User: The target is a DUF6968 domain-containing protein from Leptospira: MKQQYKLGTVIAERELSLKVGRKKQTVLIRIGKPKISNDPKMDWYCPFQISKIGLDTIKAAHGIDSIQALLLAMKMIEAILVHFQKSNPGKLTWLNQEYLGFPLPETLETNLRKERVWRKTFKKKSVSAKRTDKK

The starting design is a 93-residue minibinder: MTELEQVVEALREDLRLLRESGEVDEDILDGVERSIDILEEIEDDEEAQEIIEILRAFFSHGYGTSEEGIEAFYLLVYAIERFLDMVARRAAQ

Co-folded model of the target and the binder:
């Protein structure tokens, strides 16, 4: 059995609204202070918790330093929320908007696999050449 | 050997390679993507599906945008270990 992460000191929070029919409930996202990992290969981790949607376990993202771990935690939060919205009834909003404000694009169904195939099949010159998504 | 057992063995090998090298190459990425394609069809457990979605988001958005694949390394090791731990817990019960 593997260790569970602890949330520790909460450094950021966000409330989302989940509306199912007439029922409305709060979904609480908490991000804990990044910490050095006990695993020497995993460097830093940033713990987080998404409450009240069924899986309240504390999860973590790892990174080379506290900033990268924090960034990756926010990306993981978005991925989990998108999965939840695909798999469950109701509408998840932030400030009455479907844009939840985390760093992943809203179109998570953008298919990196399709882009790989498209790139391999020789792309014709593009007027609106895609800007790199790297930082 | 079942389809699940085959995927578990492939992921164990991927994890071993990741931890030994500290790097992610295209073969590991391709292998993990194939594994999650299979797991999406055979795993109904919510914990498993959550792990699969984390991995799917990685492949959709390219978390490993770094040339060294540093972000990919951390995500893959985390997700694979959580999945393998879940499988081990099931087998122990």
């Amino acid at each position: 059995m593997k260790q569970q992460y602890k949330l520790g000191t909460v450094i950021a929070e966000r409330e989302l609204s989940l509306k199912v029919g007439r029922k409305k409930q709060t979904v609480l996202i908490r991000i804990g202070k990044p910490k050095i990992s006990n695993d020497p290969k995993m460097d830093w981790y940033c713990p987080f918790q998404i409450s009240k949607i069924g899986l309240d376990t504390i999860k973590a993202a790892h990174g080379i330093d506290s900033i990268q771990a924090l960034l990756l935690a926010m990306k993981m939060i978005e991925a989990i929320l998108v999965h939840f919205q695909k798999s469950n009834p109701g509408k998840l909003t932030w400030l009455n908007q479907e844009y939840l404000g985390f760093p992943l694009p809203e179109t998570l169904e953008t298919n990196l696999r399709k882009e790989r195939v498209w790139r391999k099949t020789f792309k014709k010159k593009s007027v609106s050449a895609k800007r790199t998504d790297k930082k | 050997m079942t389809e699940l057992e085959q995927v578990v063995e492939a992921l164990r090998e991927d994890l071993r390679l990741l931890r030994e090298s500290g790097e992610v190459d295209e073969d590991i990425l391709d292998g993990v993507e194939r594994s999650i394609d299979i797991l999406e069809e055979i795993e109904d457990d919510e914990e498993a599906q959550e792990i699969i979605e984390i991995l799917r988001a990685f492949f959709s958005h390219g978390y490993g945008t770094s040339e060294e694949g540093i972000e990919a390394f951390y995500l893959l090791v985390y997700a694979i270990e959580r999945f393998l731990d879940m499988v081990a817990r099931r087998a122990a019960q």

Where do they meet?

Model: The binder's third helix lies against target Leu55, Lys59 and a helical stretch from Met76 to His83. Its fourth helix covers target Met42, the strand around His62, and Leu72, while its first reaches target Asp39. All structures and outcomes here come from computation, not measurement.

User: What happens with binder serine 60 to glycine and threonine 65 to glutamate?

Model: Computed binding goes down sharply. Ser60 only grazes target Leu108, and Thr65 has no steady partner, yet the candidate cannot be placed reliably. Glycine may loosen the third helix, but the contacts offer no explanation.

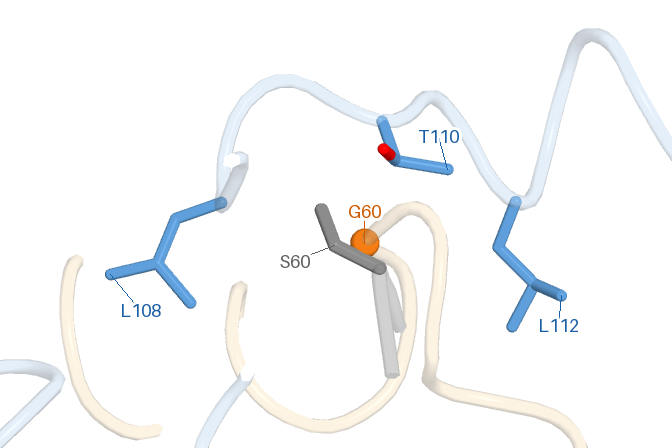
Binder serine 60 to glycine, overlaid on the starting pose near target Leu108, with the old side chain gray, the new residue orange and the target blue. These views use one predicted model apiece and draw its polar contacts as dashes; the description keeps to bonds found in a majority of the models.

User: And histidine 61 to serine, phenylalanine 73 to methionine and aspartate 85 to glutamate?

Model: This is expected to be a much weaker binder than the start. Originally, His61 rests on target Pro105, Phe73 brushes target Met42, and Asp85 meets target Lys2. No convincing complex remains, and no single mutation can be blamed.

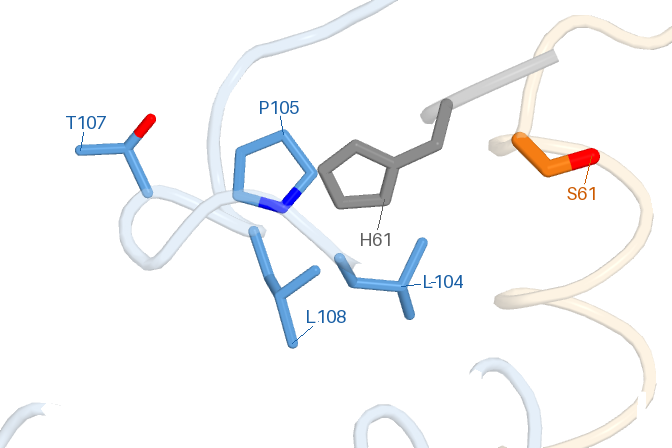
Binder histidine 61 to serine, overlaid on the starting pose near target Leu104 and Pro105.

User: What about glutamate 50 to lysine, tyrosine 63 to leucine and glutamate 71 to proline?

Model: Together they are predicted to be very damaging. Tyr63 makes little contact, but Glu50 and Glu71 form salt bridges with target Lys59 and Lys75. Removing both negative charges may be why the candidate finds no dependable position.

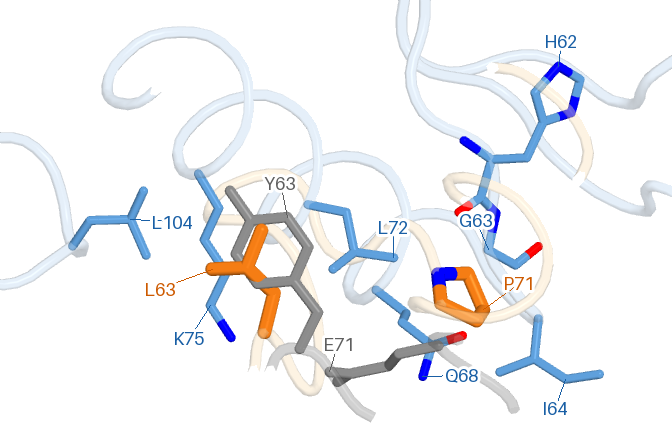
Binder glutamate 71 to proline and tyrosine 63 to leucine, overlaid on the starting pose near target Leu72 and Lys75.

User: How do leucine 75 to phenylalanine and aspartate 85 to glutamate fare?

Model: Computed binding goes up greatly, making this the current lead. Binder Leu75 has no steady contact, whereas Phe75 reaches target Met76 and Ala79, a nonpolar patch that plausibly suits the larger ring. Position 85 loses its contact with target Lys2. The binder also shifts, bringing its Arg56 against target His83 and its His61 against target Glu78, while its Glu53 gains a hydrogen bond to that same His83. Neither mutation is tested alone, and both carry forward.

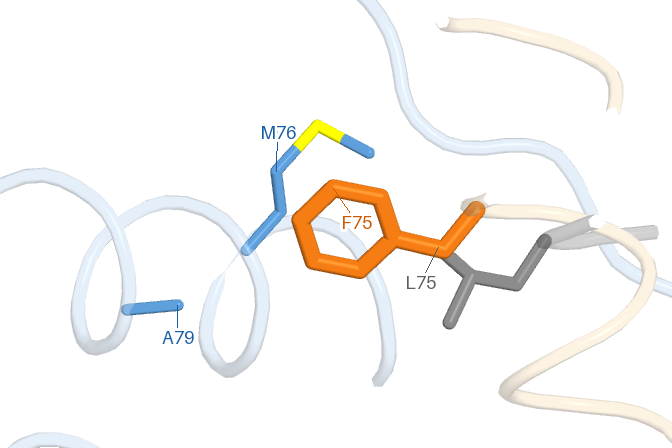
Binder leucine 75 to phenylalanine beside target Met76 and Ala79.

User: From there, what of glutamate 46 to proline, isoleucine 52 to valine and isoleucine 54 to leucine?

Model: The candidate scores far below the current lead. Pro46 loses the contact with target Leu55, Leu54 keeps target Ile80 but leaves Lys59, and position 52 stays out of contact. The pose shifts, undoing the new contacts of binder Arg56 and His61.

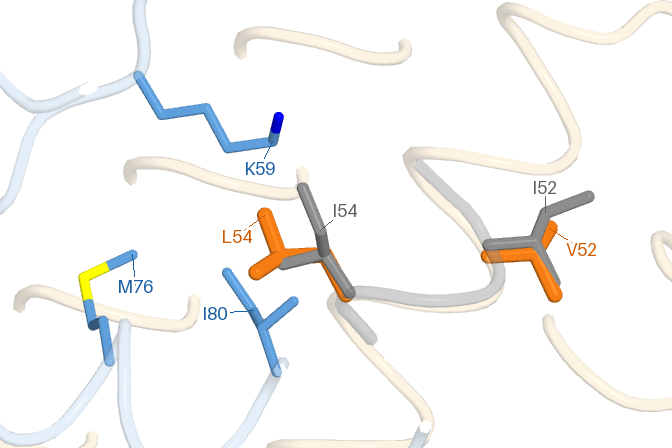
Binder isoleucine 54 to leucine and isoleucine 52 to valine, with target Lys59, Met76 and Ile80.

User: And glutamate 46 to aspartate, glutamate 47 to alanine and glutamate 68 to aspartate?

Model: A much weaker binder is expected. Positions 46 and 47 lose touch with target Leu55. Binder Glu68 hydrogen-bonds to target Glu106 and Thr107, but Asp68 pairs with target Lys2 and Lys59 in a different pose. The shorter acids may not reach the original partners.

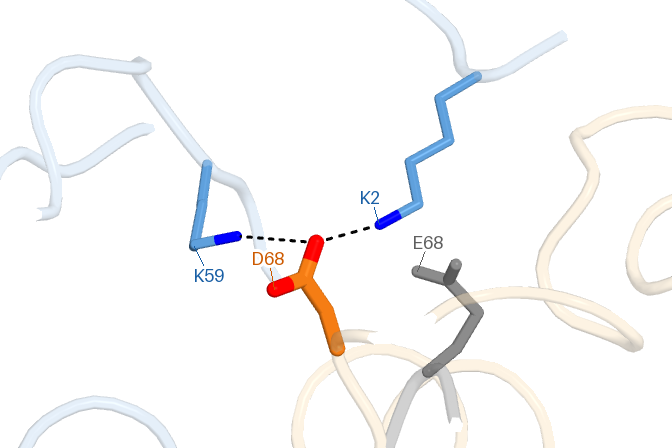
Binder glutamate 68 to aspartate near target Lys2 and Lys59, with the earlier binder overlaid on the new pose.

User: What does isoleucine 54 to leucine do alone?

Model: It is predicted to be highly damaging. Ile54 sits against target Lys59 and Ile80, while Leu54 ends up on target Met42 in a rearranged complex. The two side chains are equal in size and both nonpolar, so the position of the branch probably matters.

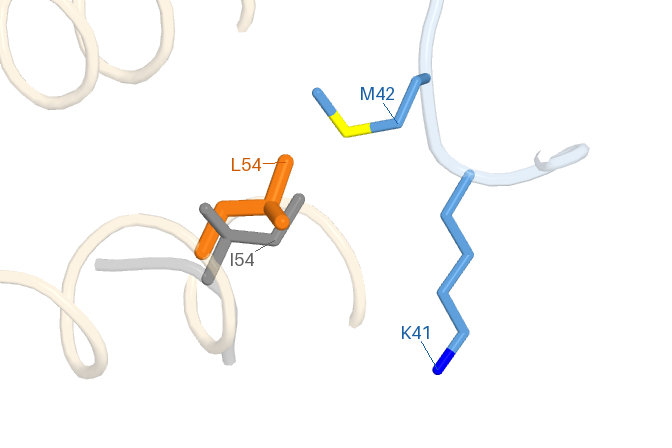
Binder isoleucine 54 to leucine near target Lys41 and Met42, with the earlier binder overlaid on the new pose.

User: What about serine 60 to glycine and threonine 65 to glutamate on the current lead?

Model: Computed binding again goes far down. Ser60 now hydrogen-bonds with target His83 and Lys86, while Thr65 still lacks a partner. The candidate has no reliable pose, perhaps because glycine removes the hydroxyl and makes the helix more flexible.

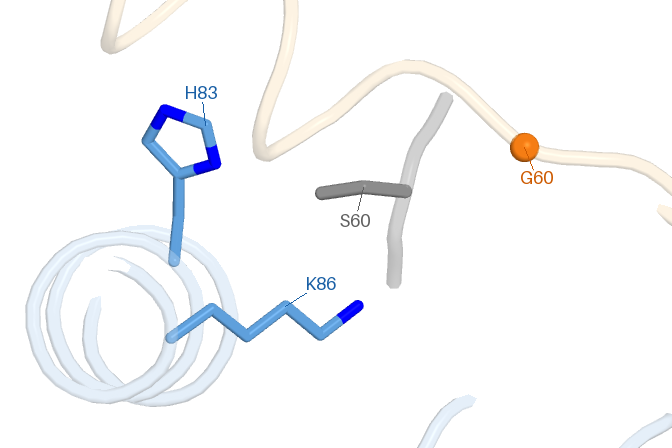
Binder serine 60 to glycine, overlaid on the earlier pose near target His83 and Lys86.

User: And glycine 62 to isoleucine?

Model: This scores far below the current lead. Gly62 only skims target Pro105, yet replacing it leaves no credible complex. This binder loop may need a backbone shape that glycine allows, or may lack room for a branched side chain.

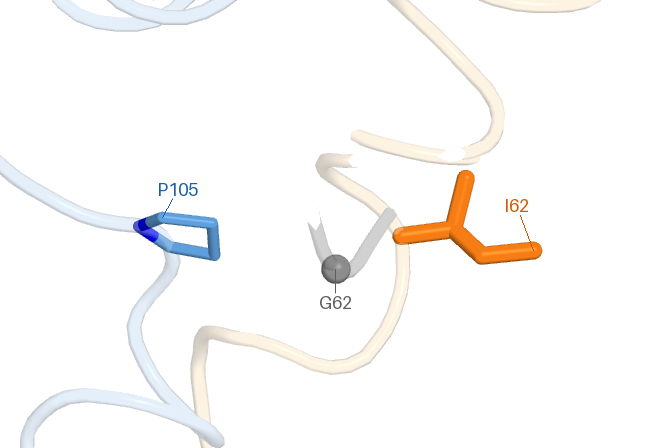
Binder glycine 62 to isoleucine, overlaid on the earlier pose near target Pro105.

User: How about isoleucine 54 to phenylalanine, arginine 56 to glutamine and alanine 57 to glutamine?

Model: The candidate is expected to be a far weaker binder. In the current lead, Ile54 meets target Lys59 and Ile80, Arg56 lies on target His83, and Ala57 tucks against target Ala79 and His83. Bulkier residues at 54 and 57 may crowd this face, which would explain why no clear pose emerges.

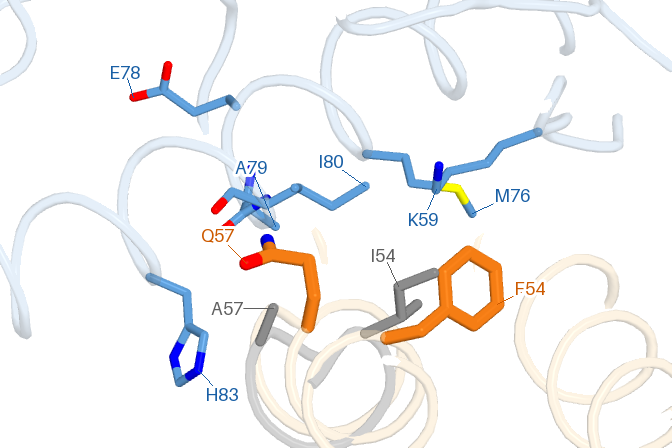
Binder alanine 57 to glutamine and isoleucine 54 to phenylalanine, overlaid on the earlier pose near target Ala79, Ile80 and His83.

User: What follows from arginine 19 to lysine?

Model: It is predicted to be tolerated, with essentially no change. Lys19 keeps both the salt bridge to target Asp39 and the backbone hydrogen bond with target Lys41, suggesting that either positive side chain serves. The current lead retains Arg19.

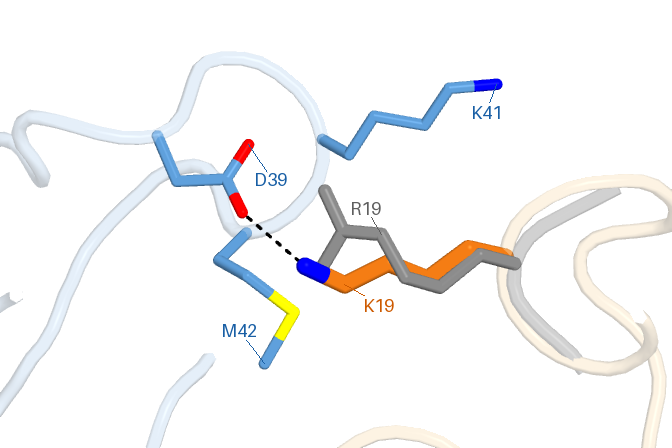
Binder arginine 19 to lysine beside target Asp39 and Lys41.

User: And glutamate 46 to proline, serine 60 to alanine and arginine 82 to glutamine?

Model: Computed binding goes down. Pro46 hardly reaches target Leu55, Ala60 loses the hydrogen bonds with target His83 and Lys86, and Gln82 only brushes target Tyr5, to which arginine hydrogen-bonds. Binder Glu68 also loses its bonds to target Thr107. Any of these losses could contribute.

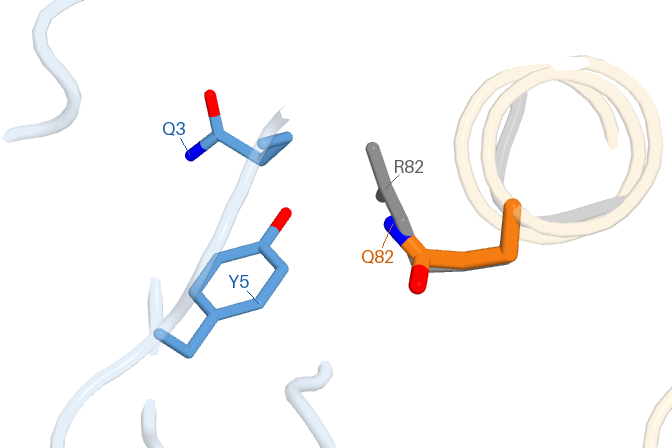
Binder arginine 82 to glutamine near target Gln3 and Tyr5, with the earlier binder overlaid on the new pose.

User: What about glutamate 71 to proline by itself?

Model: That is predicted to be severely damaging. Glu71 lies against target Leu72 and pairs with target Lys75, and with proline the binder's placement becomes uncertain. Proline removes the charge and may also distort the fourth helix, and this candidate cannot separate the two effects.

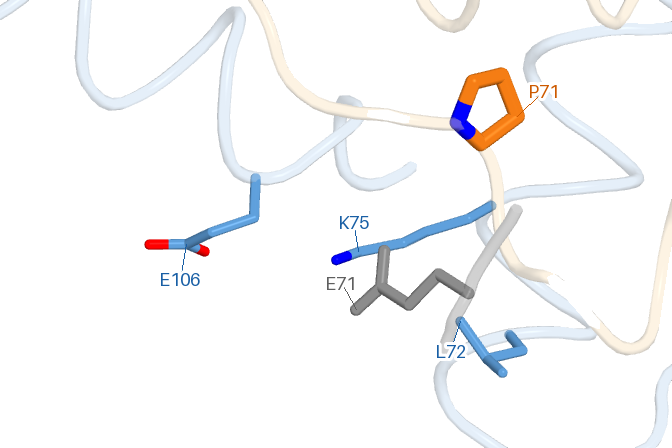
Binder glutamate 71 to proline, overlaid on the earlier pose near target Leu72 and Lys75.

User: How do histidine 61 to serine, glutamate 67 to phenylalanine and valine 77 to alanine fare?

Model: This is expected to be a stronger binder, and it becomes the current lead. Glu67 only grazes target Thr107, whereas Phe67 lies across target Leu72, Lys75 and Ala79. Ser61 gives up most of histidine's contacts, and Ala77 still meets target Met42, now joined by binder Phe73. Binder Ser66 gains a backbone hydrogen bond with target Lys75, while binder Glu68 loses its bonds to target Thr107. Covering nonpolar surface with the new ring may outweigh the losses, but the credit belongs to the three mutations together.

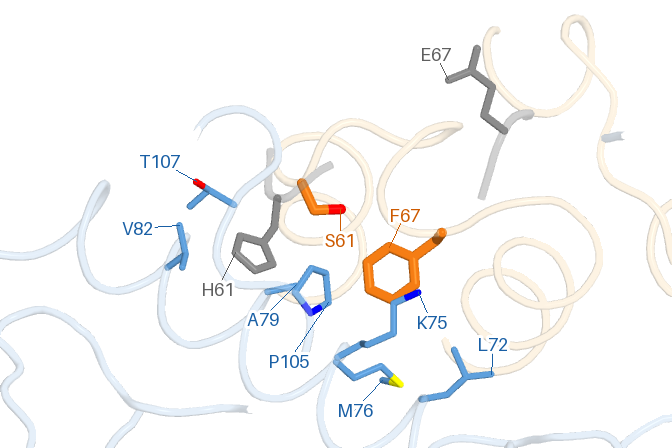
Binder histidine 61 to serine and glutamate 67 to phenylalanine, with target Leu72, Lys75, Ala79 and Pro105.

User: And glutamate 50 to arginine?

Model: Computed binding goes down steeply. Glu50 hydrogen-bonds to the backbone of target Leu55 and forms a salt bridge with target Lys59. Arginine would put a positive charge beside that lysine, a likely reason the candidate has no settled pose.

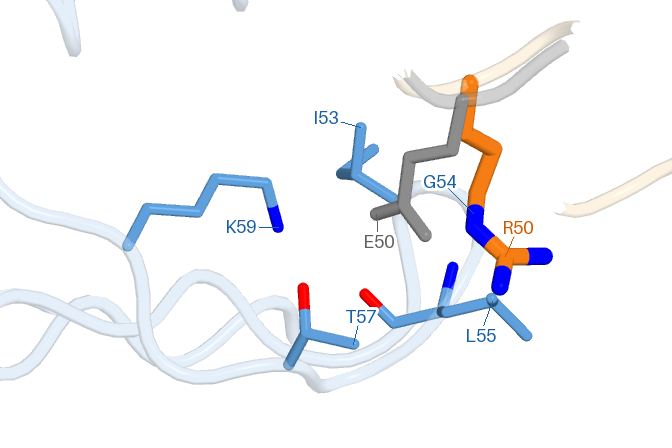
Binder glutamate 50 to arginine, overlaid on the earlier pose near target Leu55 and Lys59.

User: What does glycine 69 to proline do?

Model: It is predicted to be advantageous and joins the current lead. Gly69 scarcely meets target Lys135, and Pro69 has no steady partner. Binder Ala57 gains target Ile80, while binder Phe67 loses target Ala79. These contacts explain little, but proline may stiffen the start of the fourth helix.

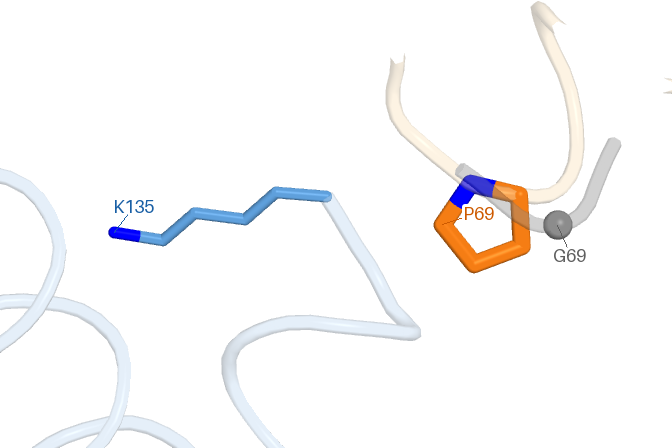
Binder glycine 69 to proline, with target Lys135.

User: What about glutamate 46 to methionine, serine 66 to glutamate and phenylalanine 75 to asparagine?

Model: The candidate scores far below the current lead. Met46 loses the contact with target Leu55, and Glu66 loses the backbone hydrogen bond with target Lys75. Where Phe75 rests on target Met76, Asn75 bonds to the backbone of target Ala60 and His62 in a different pose. These polar contacts apparently do not repay what is lost.

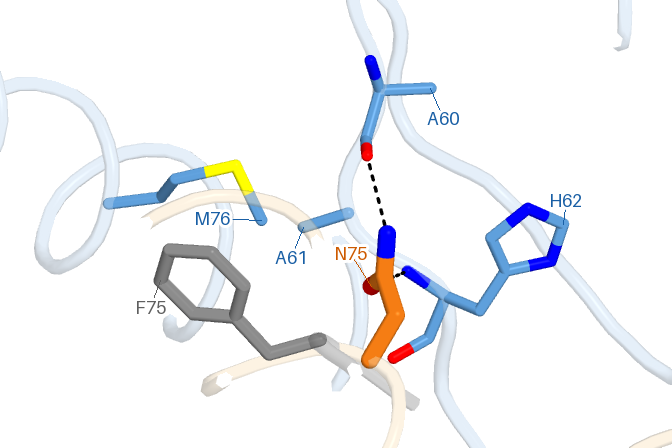
Binder phenylalanine 75 to asparagine, with target Ala60, His62 and Met76.

User: And tyrosine 74 to phenylalanine with tyrosine 78 to leucine?

Model: The pair is predicted to be very damaging. Tyr74 lies on target Met42, His62 and Gly63, hydrogen-bonding to target Asp43 and the Ile64 backbone. Tyr78 nestles among target Tyr5, Lys59, His62 and Met76 and bonds to the target's Ala60 backbone. The mutations remove both hydroxyls and one ring, probably why no trustworthy pose remains.

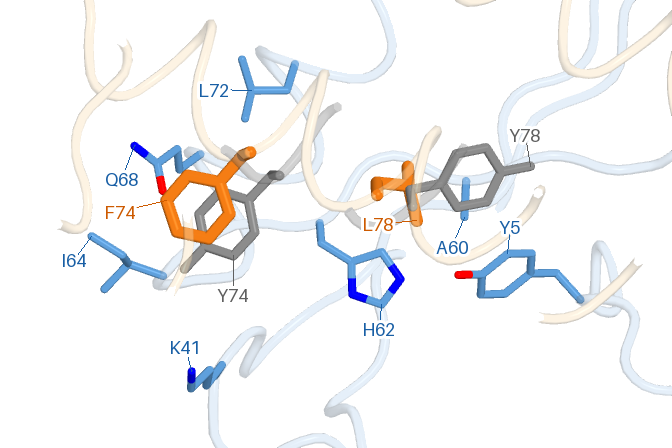
Binder tyrosine 74 to phenylalanine and tyrosine 78 to leucine, overlaid on the earlier pose near target Tyr5, Ala60, His62 and Ile64.

User: Which design is best overall?

Model: It is the current lead: MTELEQVVEALREDLRLLRESGEVDEDILDGVERSIDILEEIEDDEEAQEIIEILRAFFSSGYGTSFEPIEAFYFLAYAIERFLEMVARRAAQ

It carries histidine 61 to serine, glutamate 67 to phenylalanine, glycine 69 to proline, leucine 75 to phenylalanine, valine 77 to alanine and aspartate 85 to glutamate. It is expected to be a far stronger binder than the start, and its interface is modelled with confidence.

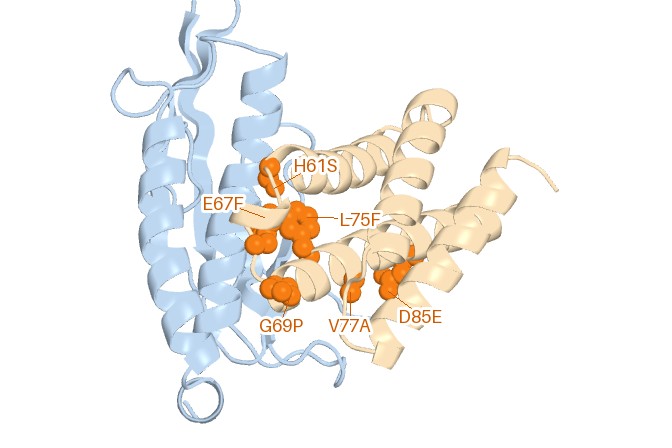
The final complex, with the target pale blue, the binder pale orange and side chains that differ from the start as orange spheres.

User: What does this target want from a binder?

Model: The predictions favor an aromatic center: binder Tyr74 and Tyr78 around target His62, with hydroxyls for hydrogen bonding, and binder Phe67 and Phe75 on the target helix bearing Leu72 and Met76. The evidence for each ring comes from combined mutations. Around them, the predictions favor acids at binder positions 50 and 71 facing target Lys59 and Lys75, and either arginine or lysine at 19 facing target Asp39. In the binder's third helix they favor keeping Ile54, a small Ala57 and a hydrogen-bonding Ser60, followed by Gly62 in the loop and Pro69 in the fourth helix.

They disfavor a positive charge at binder position 50, leucine at 54, isoleucine at 62 and proline at 71, along with combinations that crowd the third helix's contact face or strip away its hydrogen bonds and those of the tyrosines.